Engineer: An asparagine sits in a short loop between an exposed strand and a helix on PqqD, a bacterial peptide chaperone for pyrroloquinoline quinone biosynthesis. An 89-residue minibinder lies against that site.

The target sequence is MPSIGEIRSPGASTDRMMSDLHLPRLGRGVRLKYDPVRQTQMLLRPEGALALNSSATVVLELCDGKRTVQEIIAELEAKYESTDIADDIRDLLASLAELGVVVYADR

The starting binder is RLKFGFILIRFRRVKKKGSVRVIAPNGKHYRFFMVAGQTKKEAEEDLIDFLKQHPKFFSDEEIRRLATSLADLIFKNDNIEIEIEIYQR

In silico complex, binder last:
Amino acid sequence: MPSIGEIRSPGASTDRMMSDLHLPRLGRGVRLKYDPVRQTQMLLRPEGALALNSSATVVLELCDGKRTVQEIIAELEAKYESTDIADDIRDLLASLAELGVVVYADR
Amino acid sequence: RLKFGFILIRFRRVKKKGSVRVIAPNGKHYRFFMVAGQTKKEAEEDLIDFLKQHPKFFSDEEIRRLATSLADLIFKNDNIEIEIEIYQR
Repeated sequence: MPSIGEIRSPGASTDRMMSDLHLPRLGRGVRLKYDPVRQTQMLLRPEGALALNSSATVVLELCDGKRTVQEIIAELEAKYESTDIADDIRDLLASLAELGVVVYADR
Repeated sequence: RLKFGFILIRFRRVKKKGSVRVIAPNGKHYRFFMVAGQTKKEAEEDLIDFLKQHPKFFSDEEIRRLATSLADLIFKNDNIEIEIEIYQR
């Protein structure tokens, strides 16, 4: 019989592989707006705004509903010549999904 | 090391601007309120001072630009205050 801890803590690599297959996109009514004069990137929503730092902005520019999370990570690892940003990208996308800024298009 | 971060800014409709700055109990939420009669430049400088307390993934230049954008937004709308929520990763 599986323990409660086993049910509550599924294997991290299995959860990561499942979430890596998702196709993130911007949620309904979320628009990426760049201000070229102030060089500020803001996502506008009816009830507020998100201000993103430069690296988070690059992640969201790749959220087109046609790239998997795995593909976004691979592209950015190549761009930044880094192999230790994958969990940071996953955590960012998870936080934005909780807020409805990012949604997953499984098609 | 690269940092991936954002802040959430909630717009609140108010009858009159001006109130008390309150720190949320869990330490993640800070409220920033405009003082009545404050100029846009004074508000911008207050926003810079506030945002510098949480500069983990924003440069000083990014903070300055954000403060300018927020001050512009607030001063174009007579009945809006902002509440800033900081998400750290």

How do they meet?

Analyst: The binder's first strand pairs with the target's backbone at Glu47, Ala49, Ala51 and that asparagine, Asn53. Binder Phe4 and Phe6 lie against largely hydrophobic target surfaces, and the binder's second helix passes target Arg38. All structures and binding outcomes here are computational estimates, and none has been measured. Each candidate is compared with the template, the best design so far.

Engineer: Binder Asp72, in the second helix, forms a salt bridge with target Arg38. What about aspartate 72 to tryptophan?

Analyst: Predicted binding is about the same, so the template stays. Trp72 packs on Arg38, perhaps making up for the lost charge pair.

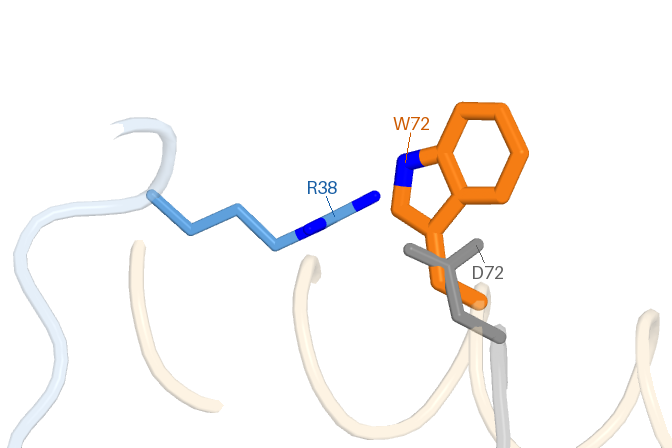
Aspartate 72 to tryptophan beside target Arg38, with the old side chain gray, the new orange and target residues blue. Each close-up shows one of several predicted models, with close polar atoms joined by dashes; the discussion ignores those that don't recur across predictions.

Engineer: Consider phenylalanine 11 to leucine, phenylalanine 57 to methionine and phenylalanine 58 to threonine. Phe11 touches target Glu47 and Gly48, Phe57 hydrogen-bonds through its backbone to target Asn53, and Phe58 rests on target Leu52 and Asn53.

Analyst: Together they are predicted to diminish binding greatly. No reliable pose emerges, and the loss cannot be assigned to any one ring.

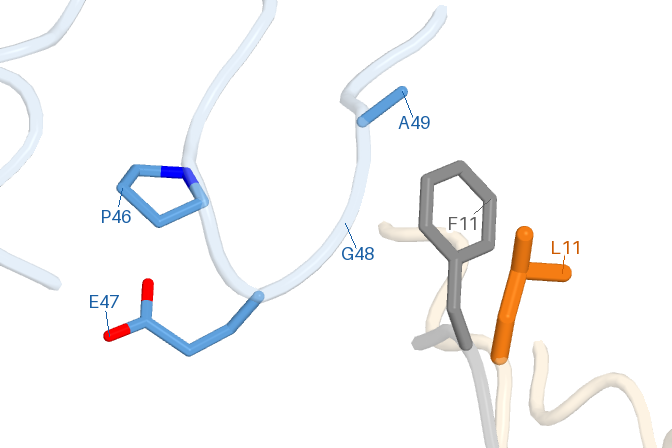
Phenylalanine 11 to leucine near target Glu47 and Gly48.

Engineer: And phenylalanine 11 to isoleucine alone, where the first strand pairs with target Glu47?

Analyst: That is predicted to leave binding essentially unchanged, and is not kept. Ile11 makes no lasting target contact, suggesting that this end of the strand contributes little.

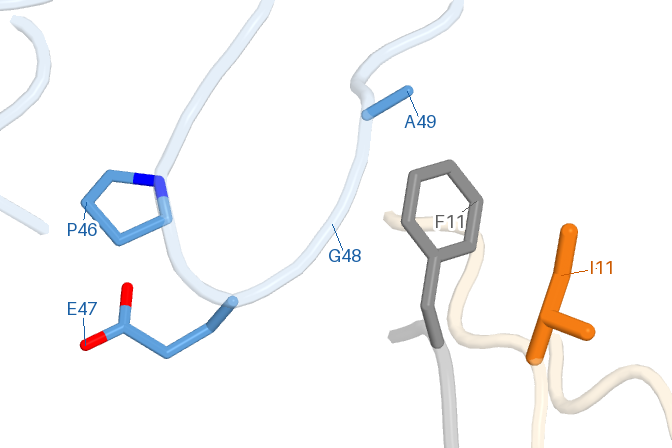
Isoleucine replacing phenylalanine 11 near target Glu47 and Gly48.

Engineer: Binder Arg65 lies against target Arg38 from the second helix. What does arginine 65 to tryptophan do?

Analyst: It is predicted to boost binding, and becomes the template. Trp65 only grazes target Asp35, so the benefit may come from removing a positive charge beside Arg38.

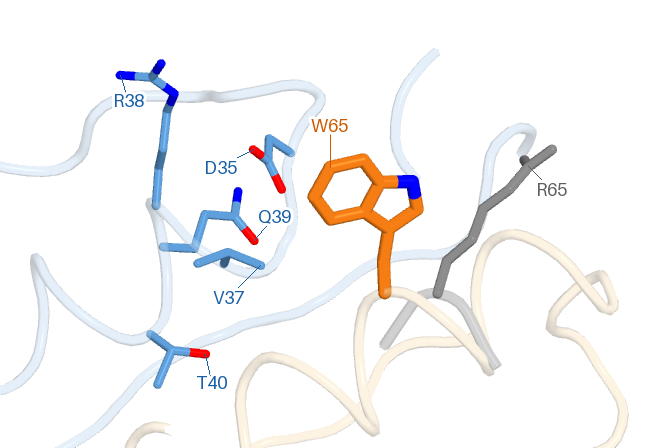
Arginine 65 to tryptophan near target Asp35 and Arg38.

Engineer: Binder Gly5 makes backbone hydrogen bonds with target Asn53. How does glycine 5 to serine fare?

Analyst: It is predicted to diminish binding. Ser5 keeps those bonds and adds another to Asn53, but binder Phe57 loses hold of that residue. A side chain here may crowd the junction of strand and loop.

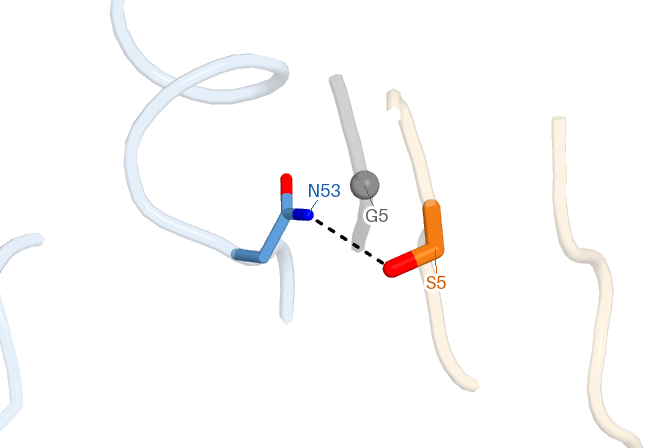
Glycine 5 to serine beside target Asn53.

Engineer: Suppose glycine 5 to serine comes with leucine 8 to histidine and arginine 21 to glutamate. Leu8 rests on target Leu50, while Arg21, in the second strand, has no stable target contact.

Analyst: This too is predicted to diminish binding. His8 reaches target Leu50 and Leu99, Glu21 stays clear, and Phe57 again lets go of Asn53. Serine alone could account for the decline.

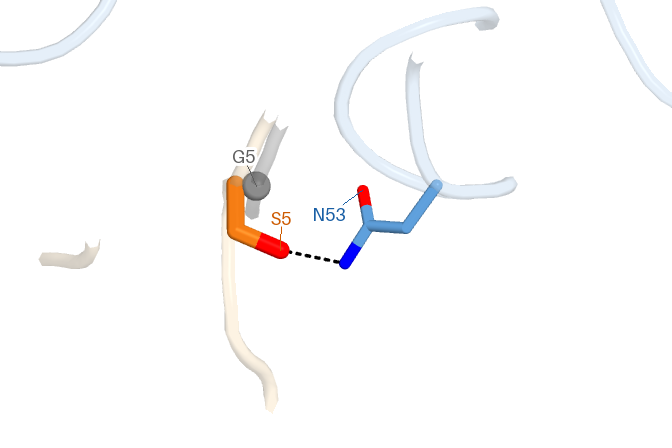
Serine in place of glycine 5, with target Asn53.

Engineer: What about phenylalanine 6 to glutamine, arginine 10 to leucine and phenylalanine 11 to leucine? Phe6 sits among target Leu50, Leu52, Leu92, Ser95, Leu96 and Leu99, and the other two just brush target Glu47.

Analyst: The set is predicted to diminish binding sharply, with no dependable pose. A polar amide among leucines is a plausible cause, though it is not tested alone.

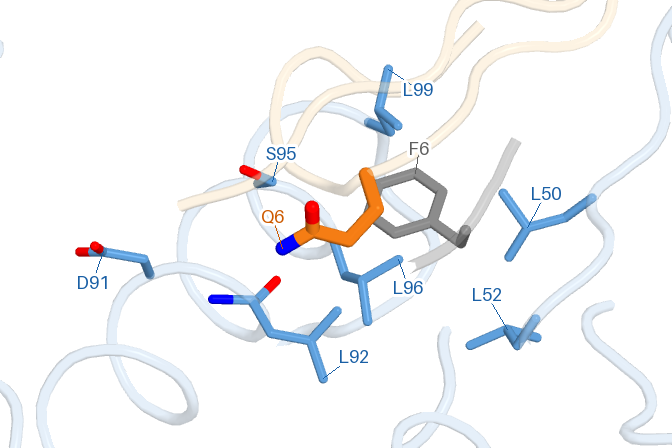
Phenylalanine 6 to glutamine, laid onto the template's pose among target Leu50, Leu52, Leu92, Leu96 and Leu99.

Engineer: Take phenylalanine 4 to tyrosine, leucine 8 to glutamate and isoleucine 9 to leucine. Phe4 nestles against target Ser55, Val59, Ile85, Asp88, Ile89 and Leu92. Leu8 touches target Leu50, and Ile9 pairs with target Ala49.

Analyst: They are predicted to diminish binding severely, leaving the placement uncertain. Burying either a hydroxyl or a charge against hydrophobic residues could be costly.

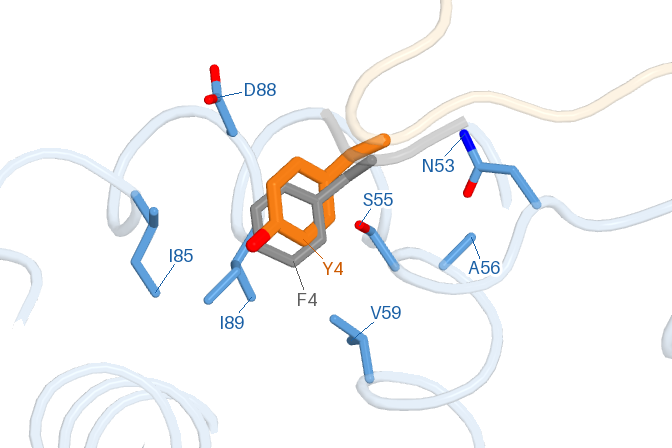
Phenylalanine 4 to tyrosine near target Val59, Ile85 and Ile89.

Engineer: And phenylalanine 4 to tyrosine with phenylalanine 57 to tyrosine and phenylalanine 58 to lysine? Both loop rings touch target Asn53, and Phe58 also covers target Ala51 and Leu52.

Analyst: Again the changes are predicted to diminish binding greatly, without a trustworthy pose. Tyr4 is common to both candidates, but losing the Phe58 ring is also suspect.

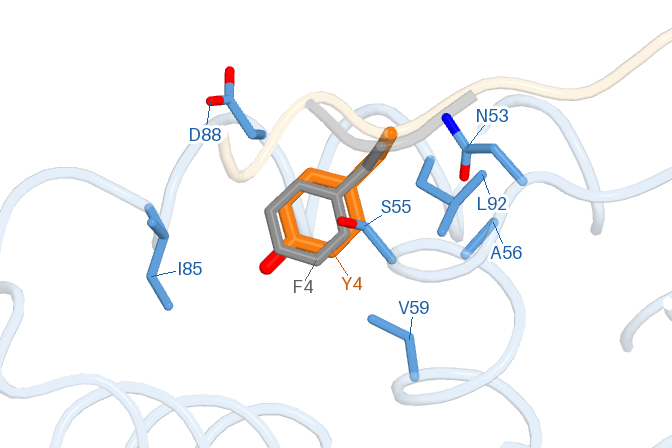
Tyrosine replacing phenylalanine 4 near target Ser55, Val59 and Leu92.

Engineer: Consider lysine 41 to glutamate, serine 69 to tryptophan and arginine 89 to tyrosine. The first two, both in helices, have no steady partner. Arg89, ending the last strand, touches target Asp91 and hydrogen-bonds to target Ser95.

Analyst: This combination is predicted to boost binding and is the new template. Tyr89 keeps a bond to Ser95 and spreads over target Asp88, Asp91 and Leu92. Trp69 skims target Ala49, and Glu41 touches nothing. The broader packing may help, but no change is isolated.

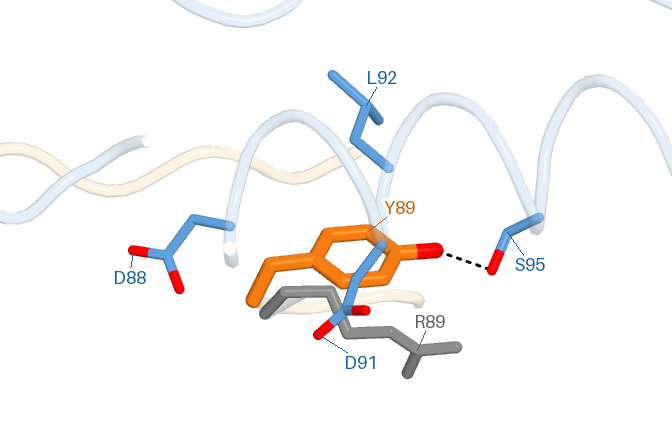
Arginine 89 to tyrosine beside target Asp88, Asp91, Leu92 and Ser95.

Engineer: What of phenylalanine 6 to tyrosine, leucine 8 to histidine and tyrosine 89 to asparagine? Phe6 and Leu8 share target Leu50 and Leu99, and Tyr89 lies along the target helix around Leu92.

Analyst: They are predicted to diminish binding. Tyr6 adds a hydrogen bond to target Ser95 and His8 retains both leucines, but Asn89 reaches only target Asp88. Lost packing there, or a hydroxyl among the leucines, may be responsible.

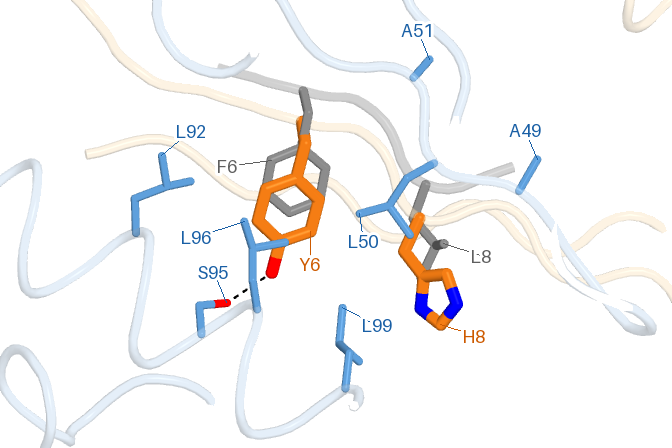
Phenylalanine 6 to tyrosine and leucine 8 to histidine near target Leu50, Ser95 and Leu99.

Engineer: Suppose leucine 8 to histidine instead joins phenylalanine 57 to asparagine and tryptophan 65 to leucine. Phe57 contacts target Asn53, and Trp65 now rests on target Thr40 and Gln41.

Analyst: That set is predicted to boost binding, and all three carry forward. His8 still touches target Leu50 and Leu99, and Asn57 keeps the backbone bond to Asn53. Leu65 settles on target Arg38 and Gln39, and binder Trp69 also meets Arg38. The helix may seat better, though the credit cannot be divided.

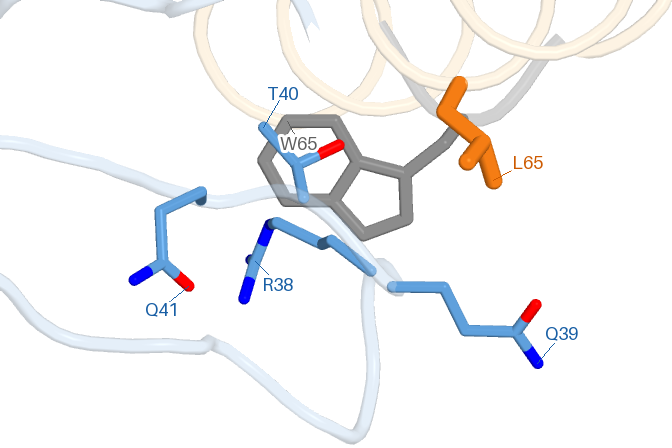
Tryptophan 65 to leucine beside target Arg38, Gln39, Thr40 and Gln41.

Engineer: With Gly5 still bonded to target Asn53, how does glycine 5 to serine do on this template?

Analyst: Once more it is predicted to diminish binding. The backbone bonds survive and binder Phe58 even gains packing, so the contacts do not explain it. Glycine may simply fit this spot best.

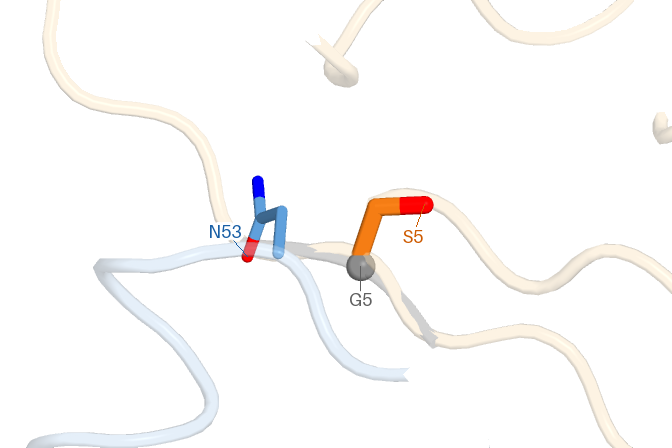
Glycine 5 to serine next to target Asn53.

Engineer: What about phenylalanine 6 to histidine alone, in the target's leucine cluster?

Analyst: The change is predicted to diminish binding. His6 hydrogen-bonds to target Ser95 and keeps Leu50 and Leu96, but loses Leu52, Leu92 and Leu99. A smaller, polar ring apparently fills this hydrophobic pocket less well.

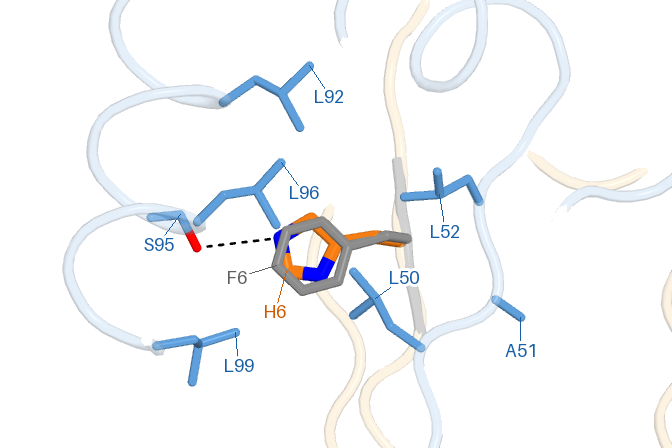
Phenylalanine 6 to histidine among target Leu50, Leu52, Leu92, Ser95, Leu96 and Leu99.

Engineer: Take glycine 5 to alanine, phenylalanine 6 to methionine and tyrosine 89 to lysine, at target Asn53, the leucine cluster and the Asp88 to Ser95 stretch respectively.

Analyst: These are predicted to diminish binding steeply. Ala5 presses on Asn53, Met6 loses target Leu92, and Lys89 touches only target Asp91. Crowding and reduced cover of Leu92 may both contribute.

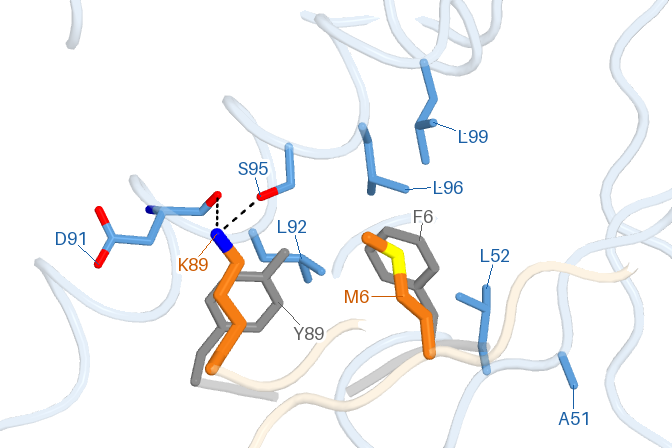
Phenylalanine 6 to methionine and tyrosine 89 to lysine near target Asp91, Leu92 and Ser95.

Engineer: Binder Glu62, in the second helix, touches target Asn53 and hydrogen-bonds to the backbone of target Ser54. What does glutamate 62 to glutamine do?

Analyst: It is predicted to boost binding, giving a new template. Gln62 bonds to the backbone of target Gln39 instead, and binder Lys56 takes over from Asn57 in bonding to Asn53. The neutral amide can donate a hydrogen bond, unlike glutamate, which may suit this position.

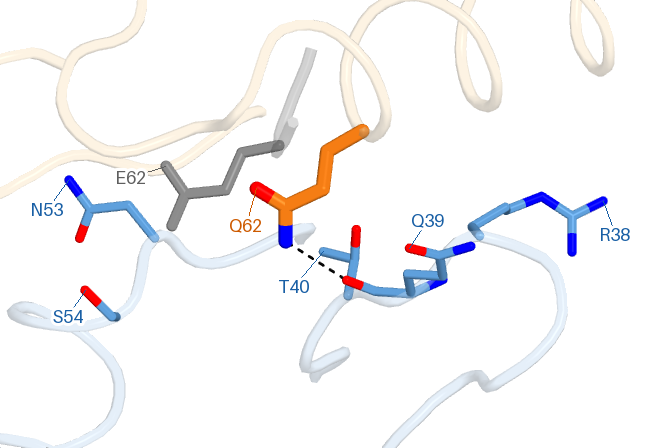
Glutamate 62 to glutamine between target Gln39, Asn53 and Ser54.

Engineer: How about arginine 21 to glutamate, alanine 24 to leucine and isoleucine 82 to alanine? These lie in the second and last strands, without steady target contacts.

Analyst: They are predicted to diminish binding heavily. The replacements do not engage the target either, so contacts offer no explanation. The binder's own fold may be disturbed.

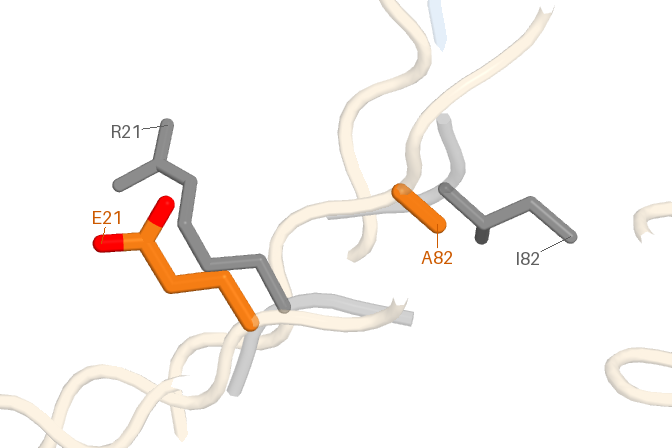
Arginine 21 to glutamate and isoleucine 82 to alanine, with no target residue close enough to draw.

Engineer: Binder Trp69 leans on target Arg38. What about tryptophan 69 to phenylalanine?

Analyst: That is predicted to diminish binding. Phe69 still meets Arg38, but its smaller ring probably offers the arginine less surface.

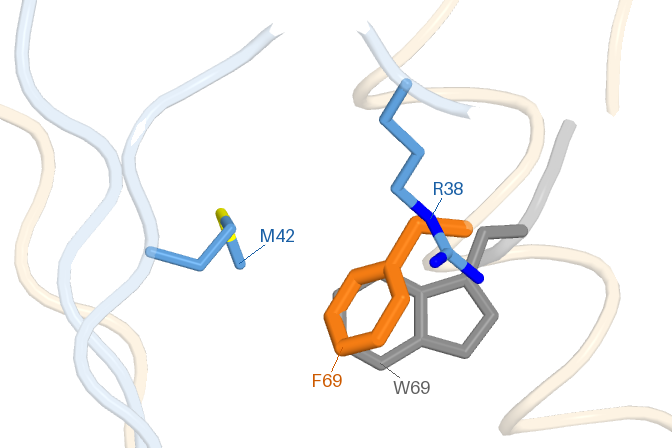
Tryptophan 69 to phenylalanine near target Arg38 and Met42.

Engineer: And glutamine 62 to tyrosine, where Gln62 bonds to the backbone of target Gln39?

Analyst: It is predicted to diminish binding by a wide margin. Tyr62 packs on target Arg38, Thr40 and Ala51, but the hydrogen bond disappears and binder Leu65 leaves Gln39. The ring seems too bulky here.

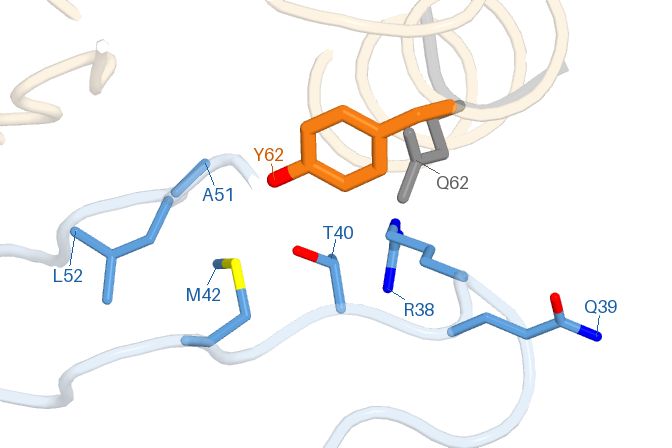
Glutamine 62 to tyrosine among target Arg38, Gln39, Thr40 and Ala51.

Engineer: Which design comes out best?

Analyst: The template carrying His8, Glu41, Asn57, Gln62, Leu65, Trp69 and Tyr89. It is predicted to bind far better than the start, with a confidently modelled interface.

Its sequence is RLKFGFIHIRFRRVKKKGSVRVIAPNGKHYRFFMVAGQTKEEAEEDLIDFLKQHPKNFSDEQIRLLATWLADLIFKNDNIEIEIEIYQY

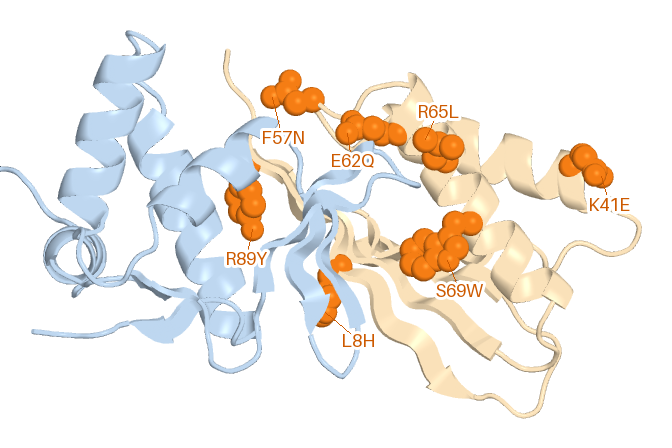
The final complex, with the target pale blue, the binder pale orange and side chains that differ from the start as orange spheres.

Engineer: So what does this target want from a binder?

Analyst: The predictions favor a strand paired with target Ala49, Ala51 and Asn53, with glycine at binder position 5. Phenylalanines flank it, Phe4 against target Val59, Ile85 and Ile89, and Phe6 in the leucine cluster. Binder Phe58 covers target Ala51 to Asn53, and Tyr89 covers target Leu92 while bonding to Ser95, although the evidence for these two and Phe4 comes from combined changes.

Along the target's Arg38 and Gln39, the predictions favor a neutral amide at binder position 62, an uncharged hydrophobic side chain at 65 and tryptophan at 69. Binder positions 11 and 72 look more forgiving. They argue against a side chain at 5, a polar replacement at 6, a bulky ring at 62, and assuming that residues away from the interface are free to change.